An aspartate sits in a loop of the target, a bacterial DUF1993 domain-containing protein, its negative charge flanked by tyrosine, proline, methionine and phenylalanine. A 75-residue helical minibinder is modelled against this loop and the surface around it. All structures and outcomes described here are computed predictions, and none has been measured.

Target sequence: MQLTMHQAAVPPLRRTLTNLIGVLAKAQAHAESQGLDPAVLLGSRLYPDMFPLTRQVQIAADIARRGVARLAGVEAAAVADDETSFEQLIVRLRNAIGELDGYSPEQLEGSAGRQVTVPVGRGQTITMEGWPFLSSFVLPNVYFHVTTAYGILRHNGVVLGKRDYLGEP

Starting binder: MSEAEEWEEAKDEFVDLAYDYEERMGGYWDFADQDDARIRRDLREAGSQFKSVSQLRRYVRKLERELDEDDRRRR

In silico complex, binder last:
């Protein structure tokens, strides 16, 4: 059995973003059924100083996109953070999935040992090899934000279970 | 001091402390899309989400305590 960097990066990220689309679709249906203004859910946070739902989704998509781009040695295009609806967030996720699907195994070949520079604020950077970058930064960080989005919605009464997050086997 | 001035002062303090806390405790995050000015704007918006200036000030003191405890552990 042999695992490639492409197999380690693209299928897992594609899957978690795809499942997040389903979570958001359920949130949209919930708002409609309850007569809730969708903006209430989109602006909801677990606590005042935590990012709202919209930002959690935007960040998850961007980390996934830029993470794979950095492994491939290319730059991901900037995307404006201007969504104001569930439908627009779902489009953002579909576009991110489309970008991930555009990478071939060859583009990620050799990336496990490639040096990746990651900005960490205040004009500072760190460097790390591609495998630790994927396994210890990109994947956990995407899961963190997807799970936080799930938690915001669950906290607001959207009926969600672990299967919505993990997807079907 | 007016209520508006109290809010601005509390938010200024919150932004500084929350930024320091996230830098120490948040681990690596991708700042490629979020320069220092963007991060501070997001934190200031978060500060505005508190229900009252009193709630915000209580949270600021909690952040101060956590940072002070962290300083002691690092010595």
């Amino acid at each position: 059995m042999q695992l490639t960097m492409h197999q380690a990066a693209v299928p897992p990220l594609r899957r978690t973003l795809t499942n997040l689309i389903g979570v958001l679709a359920k949130a949209q249906a919930h708002a409609e059924s309850q007569g809730l203004d969708p903006a209430v859910l989109l602006g909801s946070r677990l606590y005042p100083d935590m990012f709202p739902l919209t930002r959690q989704v935007q960040i998850a998509a961007d980390i996934a996109r830029r993470g794979v781009a950095r492994l491939a040695g290319v730059e991901a295009a900037a995307v404006a953070d201007d969504e104001t609806s569930f439908e627009q967030l779902i489009v953002r996720l579909r576009n991110a999935i489309g970008e991930l699907d555009g990478y071939s195994p060859e583009q990620l070949e050799g990336s496990a040992g490639r040096q990746v520079t990651v900005p960490v604020g205040r004009g500072q950077t760190i460097t790390m090899e591609g495998w630790p970058f994927l396994s210890s930064f990109v994947l956990p960080n995407v899961y963190f934000h997807v799970t936080t989005a799930y938690g915001i919605l669950r906290h607001n009464g959207v009926v969600l279970g672990k299967r919505d997050y993990l997807g079907e086997p | 001091m007016s209520e508006a001035e109290e809010w601005e002062e509390a938010k200024d303090e919150f932004v500084d402390l929350a930024y320091d806390y996230e830098e120490r405790m948040g681990g690596y995050w991708d700042f490629a899309d979020q320069d220092d000015a963007r991060i501070r704007r997001d934190l200031r918006e978060a500060g505005s989400q508190f229900k009252s200036v009193s709630q915000l000030r209580r949270y600021v003191r909690k952040l101060e305590r956590e940072l002070d405890e962290d300083d002691r552990r690092r010595r």

Each variant is compared with the parent sequence, the best design up to that point, and only improvements are carried forward.

The edit Gln49Tyr loosens the binder's predicted hold. In helix 2 of the parent sequence, Gln49 rests against the target's Arg45 and Pro48, whereas the variant has no reliable bound arrangement. A rigid ring may fit poorly where a flexible amide lay.

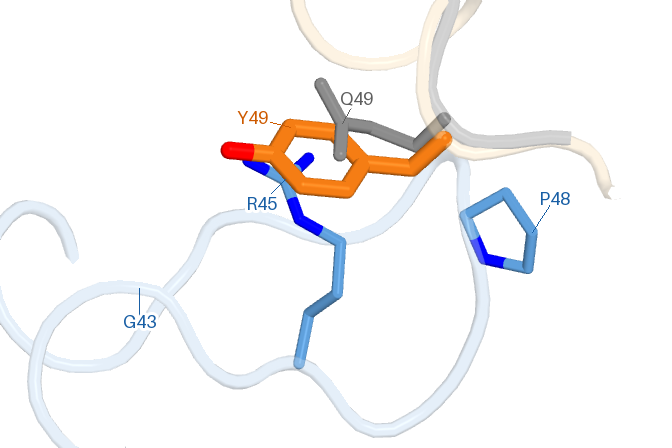
Gln49Tyr, with the old side chain in gray, the new one in orange, and target residues Gly43, Arg45 and Pro48 in blue. Dashes in these pictures mark polar contacts in a single prediction; the description keeps to bonds found in a majority of the models.

Variant Asp33Asn+Gln49Lys is modelled as a compromised binder, and its placement becomes uncertain. It neutralizes the binder's loop residue Asp33, which formed a salt bridge with target Arg66, and introduces a positive charge near target Arg45. Either change could be responsible.

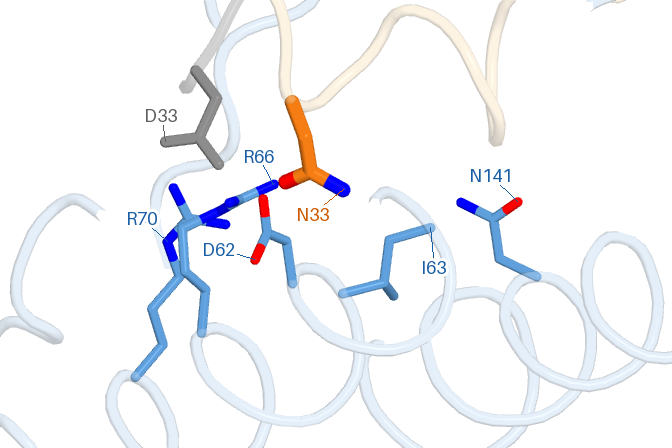
Asp33Asn, laid onto the earlier design's pose, with target Asp62, Ile63, Arg66, Arg70 and Asn141.

The predicted consequence of Asp42Gln is weakened binding. Asp42, in binder helix 2, touches target Phe51 and pairs with target Arg55. Glutamine is polar but uncharged, so loss of the salt bridge may explain why no clear binding mode emerges.

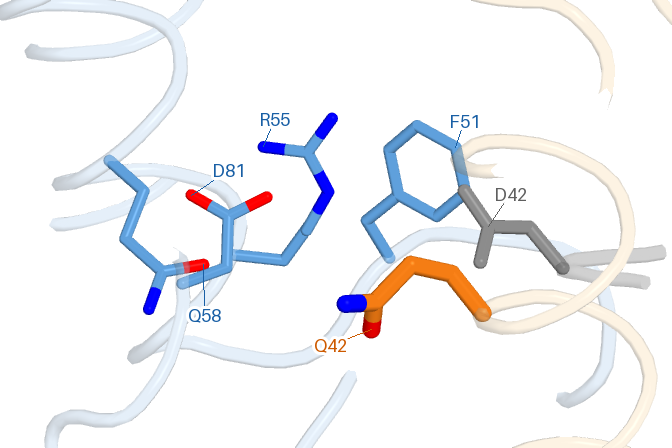
Asp42Gln beside target Phe51, Arg55, Gln58 and Asp81.

With Phe31Leu, the computed association seems to hold. The binder's loop phenylalanine lies against target Val120 and Gly121, which the smaller leucine only grazes. Close contact here appears dispensable, but the edit brings no gain and is not kept.

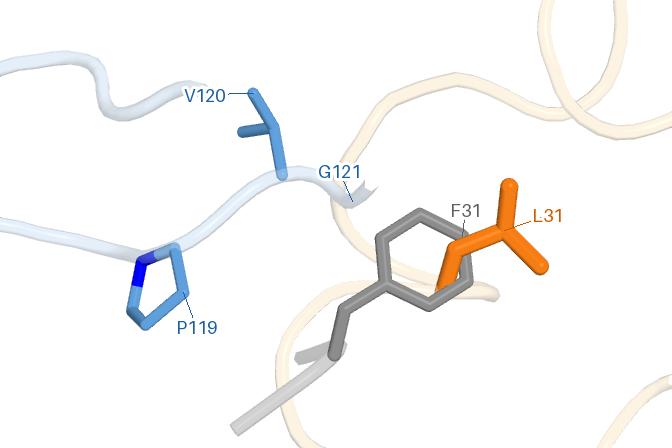
Phe31Leu beside target Pro119, Val120 and Gly121.

Gln49Leu makes the modelled grip looser. Glutamine's contacts with target Arg45 and Pro48 give way to an ill-defined complex. Since leucine and tyrosine both fare worse, the loss of the amide may matter more than ring bulk.

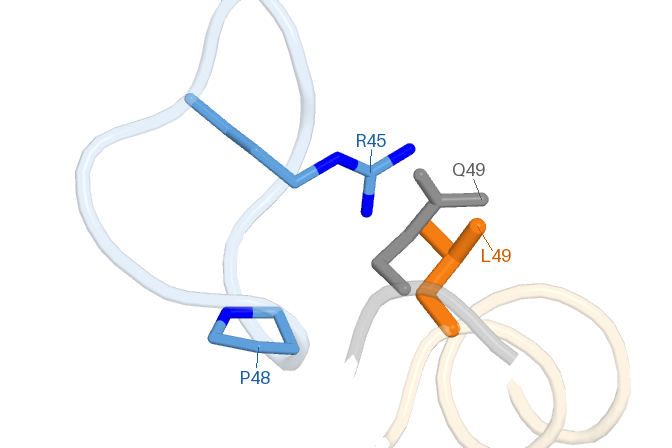
Gln49Leu beside target Arg45 and Pro48.

Variant Tyr19Gln is predicted to bind much like the parent sequence, which is retained. Tyrosine in binder helix 1 leans on target Arg122, while glutamine scarcely reaches it, suggesting that the ring contributes little.

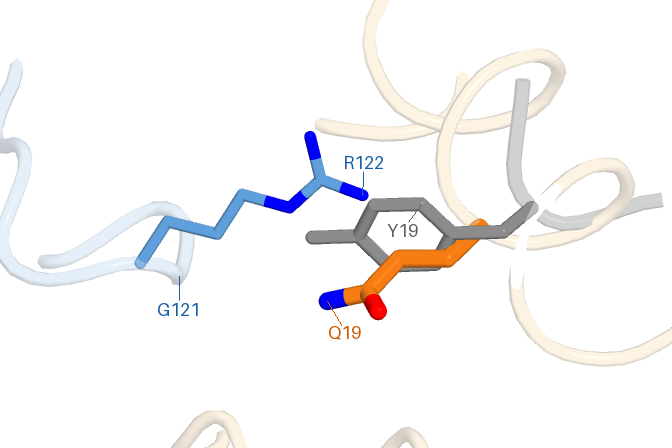
Tyr19Gln beside target Gly121 and Arg122.

Asp42Val results in weaker computed binding. Valine might offer target Phe51 a nonpolar surface, but it cannot pair with target Arg55, and the binder finds no dependable position. As with glutamine, the missing charge is a plausible cause.

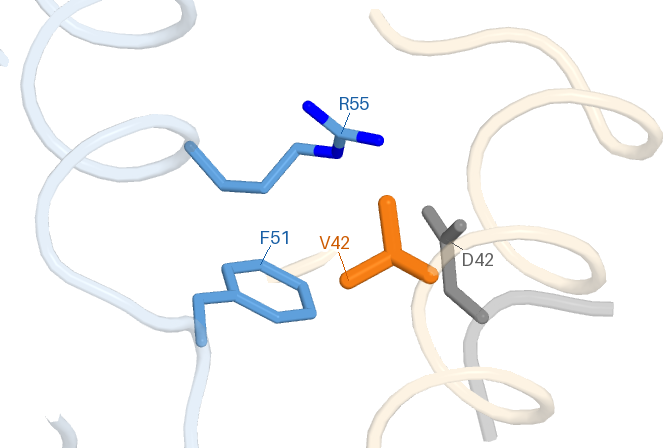
Asp42Val beside target Phe51 and Arg55.

With Tyr28Arg+Asp42Lys, the predicted association seems to deteriorate, leaving the complex poorly defined. A charged residue replaces the binder's loop tyrosine, which met target Ile126, and lysine replaces the acidic partner of target Arg55. Repulsion at position 42 would fit the earlier variants, although the two edits cannot be separated.

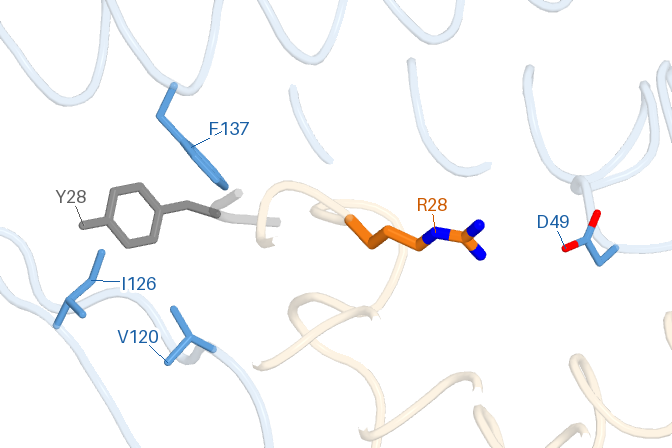
Tyr28Arg, laid onto the earlier design's pose, with target Asp49, Val120, Ile126 and Phe137.

Phe50Ile is expected to slacken the binder's hold. Phe50, in a binder loop, lies against target Tyr47 and Pro48, and the variant cannot be placed with confidence. Aromatic faces pair well with tyrosine and proline rings, an arrangement that branched isoleucine probably cannot reproduce.

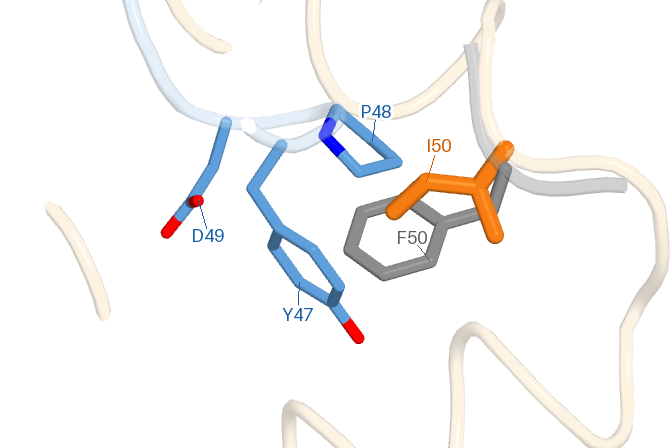
Phe50Ile, laid onto the earlier design's pose, with target Tyr47, Pro48 and Asp49.

Variant Glu23Phe behaves in the predictions as an improved binder and becomes the parent sequence. Glutamate in helix 1 formed a salt bridge with target Arg122. Phenylalanine still touches that arginine and also spreads across target Val120, Gly121 and Gln124, so broader packing appears to outweigh the lost charge pair. Elsewhere, binder Asp30 gains a hydrogen bond to target His145.

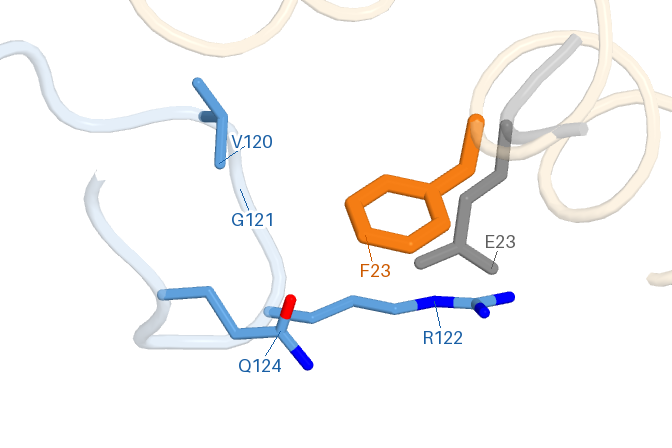
Glu23Phe beside target Val120, Gly121, Arg122 and Gln124.

The computed consequence of Phe23Tyr+Gln49Arg is weakened binding, with no trustworthy bound geometry. The ring facing target Val120 and its neighbours acquires a hydroxyl, and an arginine replaces the glutamine beside target Arg45. Earlier results at binder position 49 suggest that the arginine could suffice, leaving the hydroxyl's effect unknown.

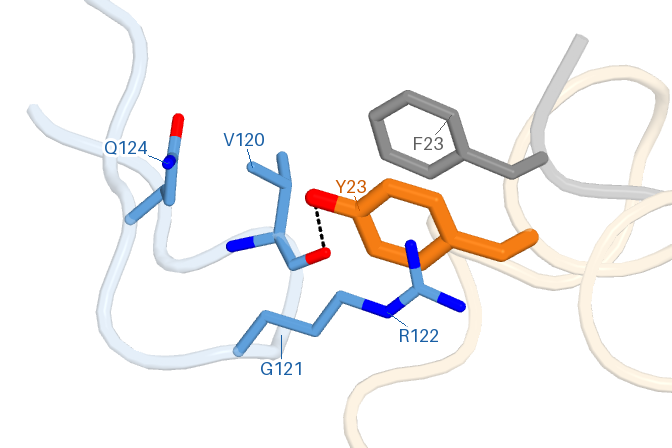
Phe23Tyr beside target Val120, Gly121, Arg122 and Gln124.

With Ala46Met, the modelled association seems to improve, and the edit is carried forward. Alanine in binder helix 2 reached only target Asp49, whereas methionine extends to target Met50 and Phe51 as well. Its long, flexible side chain probably suits these nonpolar neighbours. The gain comes even though binder Asp33 loses its packing against target Arg66.

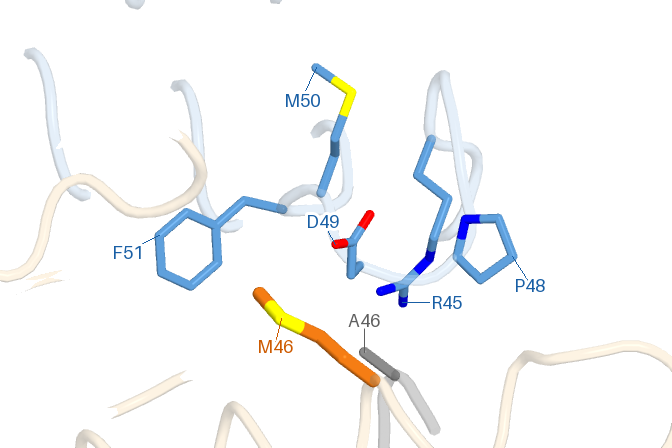
Ala46Met beside target Arg45, Pro48, Asp49, Met50 and Phe51.

Phe23Val loosens the predicted hold. In the current parent sequence, Phe23 rests on target Arg122, which valine hardly reaches, so side-chain size seems to matter. The variant fares worse despite hydrogen bonds from the binder's Trp29 backbone to target Asn141 and from binder Gln34 to target Arg55, and renewed contact between binder Asp33 and target Arg66.

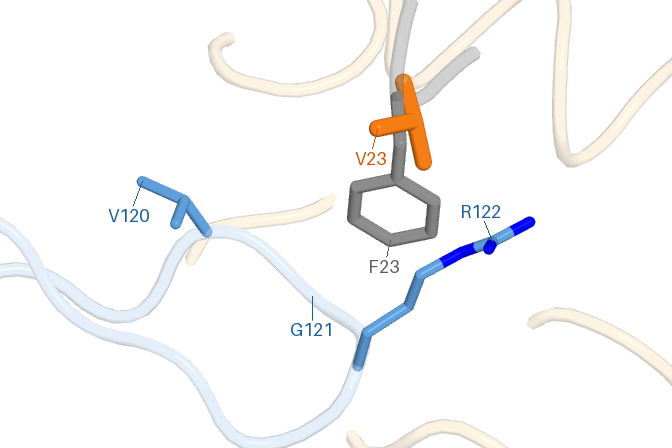
Phe23Val beside target Val120, Gly121 and Arg122.

Variant Phe31Met+Met46Leu is predicted to be a severely compromised binder, and it lacks a settled position. Binder Phe31 by now lies against target Phe51, which binder Met46 also touches along with target Asp49 and Met50. Altering both may disrupt a shared nonpolar cluster, but the large loss cannot be assigned to either edit.

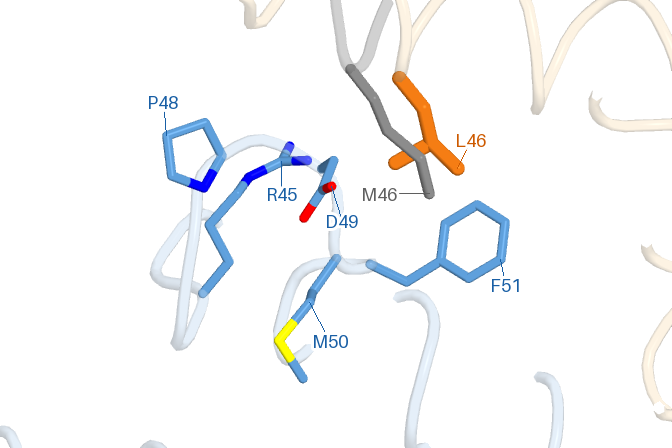
Met46Leu beside target Arg45, Pro48, Asp49, Met50 and Phe51.

Tyr28Asn+Tyr59His strengthens computed binding, and both edits enter the parent sequence. Binder Tyr28 at this stage only brushes target Asp49, and asparagine makes no lasting contact. In helix 3, His59 preserves tyrosine's hydrogen bond and packing with target Asp49 but gives up target Tyr47. Meanwhile, binder Asp33 regains its packing and salt bridge with target Arg66. The contacts at the edited positions do not themselves explain the gain.

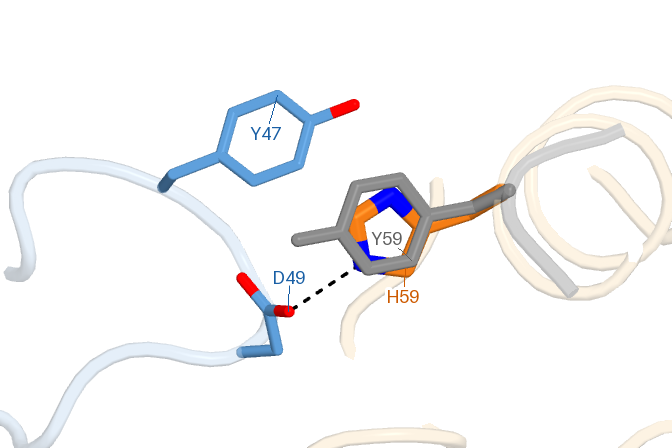
Tyr59His beside target Tyr47 and Asp49.

With Asp33Met, the predicted association seems to hold, and the parent sequence is unchanged. Aspartate touches target Arg66 and Pro119 and forms salt bridges with target Arg66 and Arg70, while methionine keeps only the packing against Arg66. These charge pairs may be worth little, or the longer side chain may compensate for them.

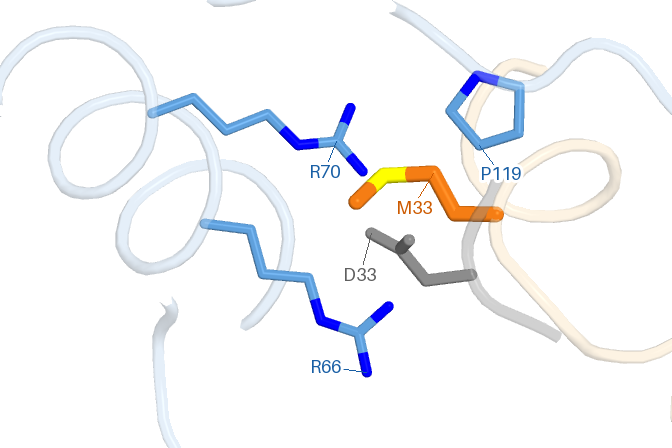
Asp33Met beside target Arg66, Arg70 and Pro119.

Ala18Phe+Tyr19Asp tightens the modelled hold, and both helix 1 edits are kept. Alanine had no persistent contact, whereas Phe18 reaches target Asp49. Asp19 forms a salt bridge with target Arg122, replacing tyrosine's packing there and its hydrogen bond to that residue's backbone. Binder Phe50 loses a contact with target Asp49. The added ring, the new charge pair or both could account for the improvement.

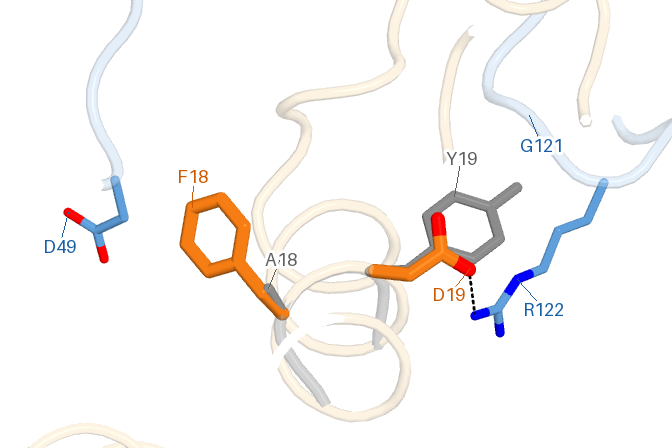
Ala18Phe+Tyr19Asp beside target Asp49, Gly121 and Arg122.

The best design overall therefore carries Ala18Phe+Tyr19Asp+Glu23Phe+Tyr28Asn+Ala46Met+Tyr59His. It is predicted to be a far better binder than the starting design, and its interface is modelled with confidence.

Final binder: MSEAEEWEEAKDEFVDLFDDYEFRMGGNWDFADQDDARIRRDLREMGSQFKSVSQLRRHVRKLERELDEDDRRRR

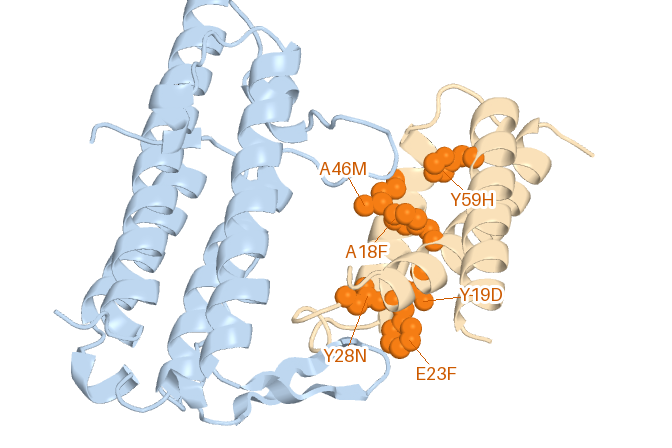
The whole final complex, with the target in pale blue, the binder in pale orange, and side chains that differ from the start as orange spheres.

The predictions favor a binder that surrounds the target's Asp49 loop with large nonpolar side chains while supplying a hydrogen bond to the aspartate. Binder Phe14, Phe18 and Met46 lie against it, Met46 also reaches target Phe51, and His59 provides the hydrogen bond. Alongside, they favor aromatic Phe50 against target Tyr47 and Pro48, and neutral, polar Gln49 against target Arg45.

At the target's Val120 to Arg122 strand, the predictions favor a broad ring at binder position 23, accompanied in the final design by Asp19 and Asp20, which pair with the arginine. The binder's loop adds Trp29 against target Val120, Ile126 and Phe137, although no variant tests it, and Phe31 against target Ile59. Binder positions 19, 31 and 33 each tolerate the single substitution tried.

The changes to avoid, on these predictions, are replacing Gln49, exchanging Phe23 or Phe50 for a smaller branched residue, and combining Phe31Met with Met46Leu. The negative charge at binder position 42 is also best preserved, since every replacement tried fares worse, even though its salt bridge with target Arg55 is not among the final design's contacts.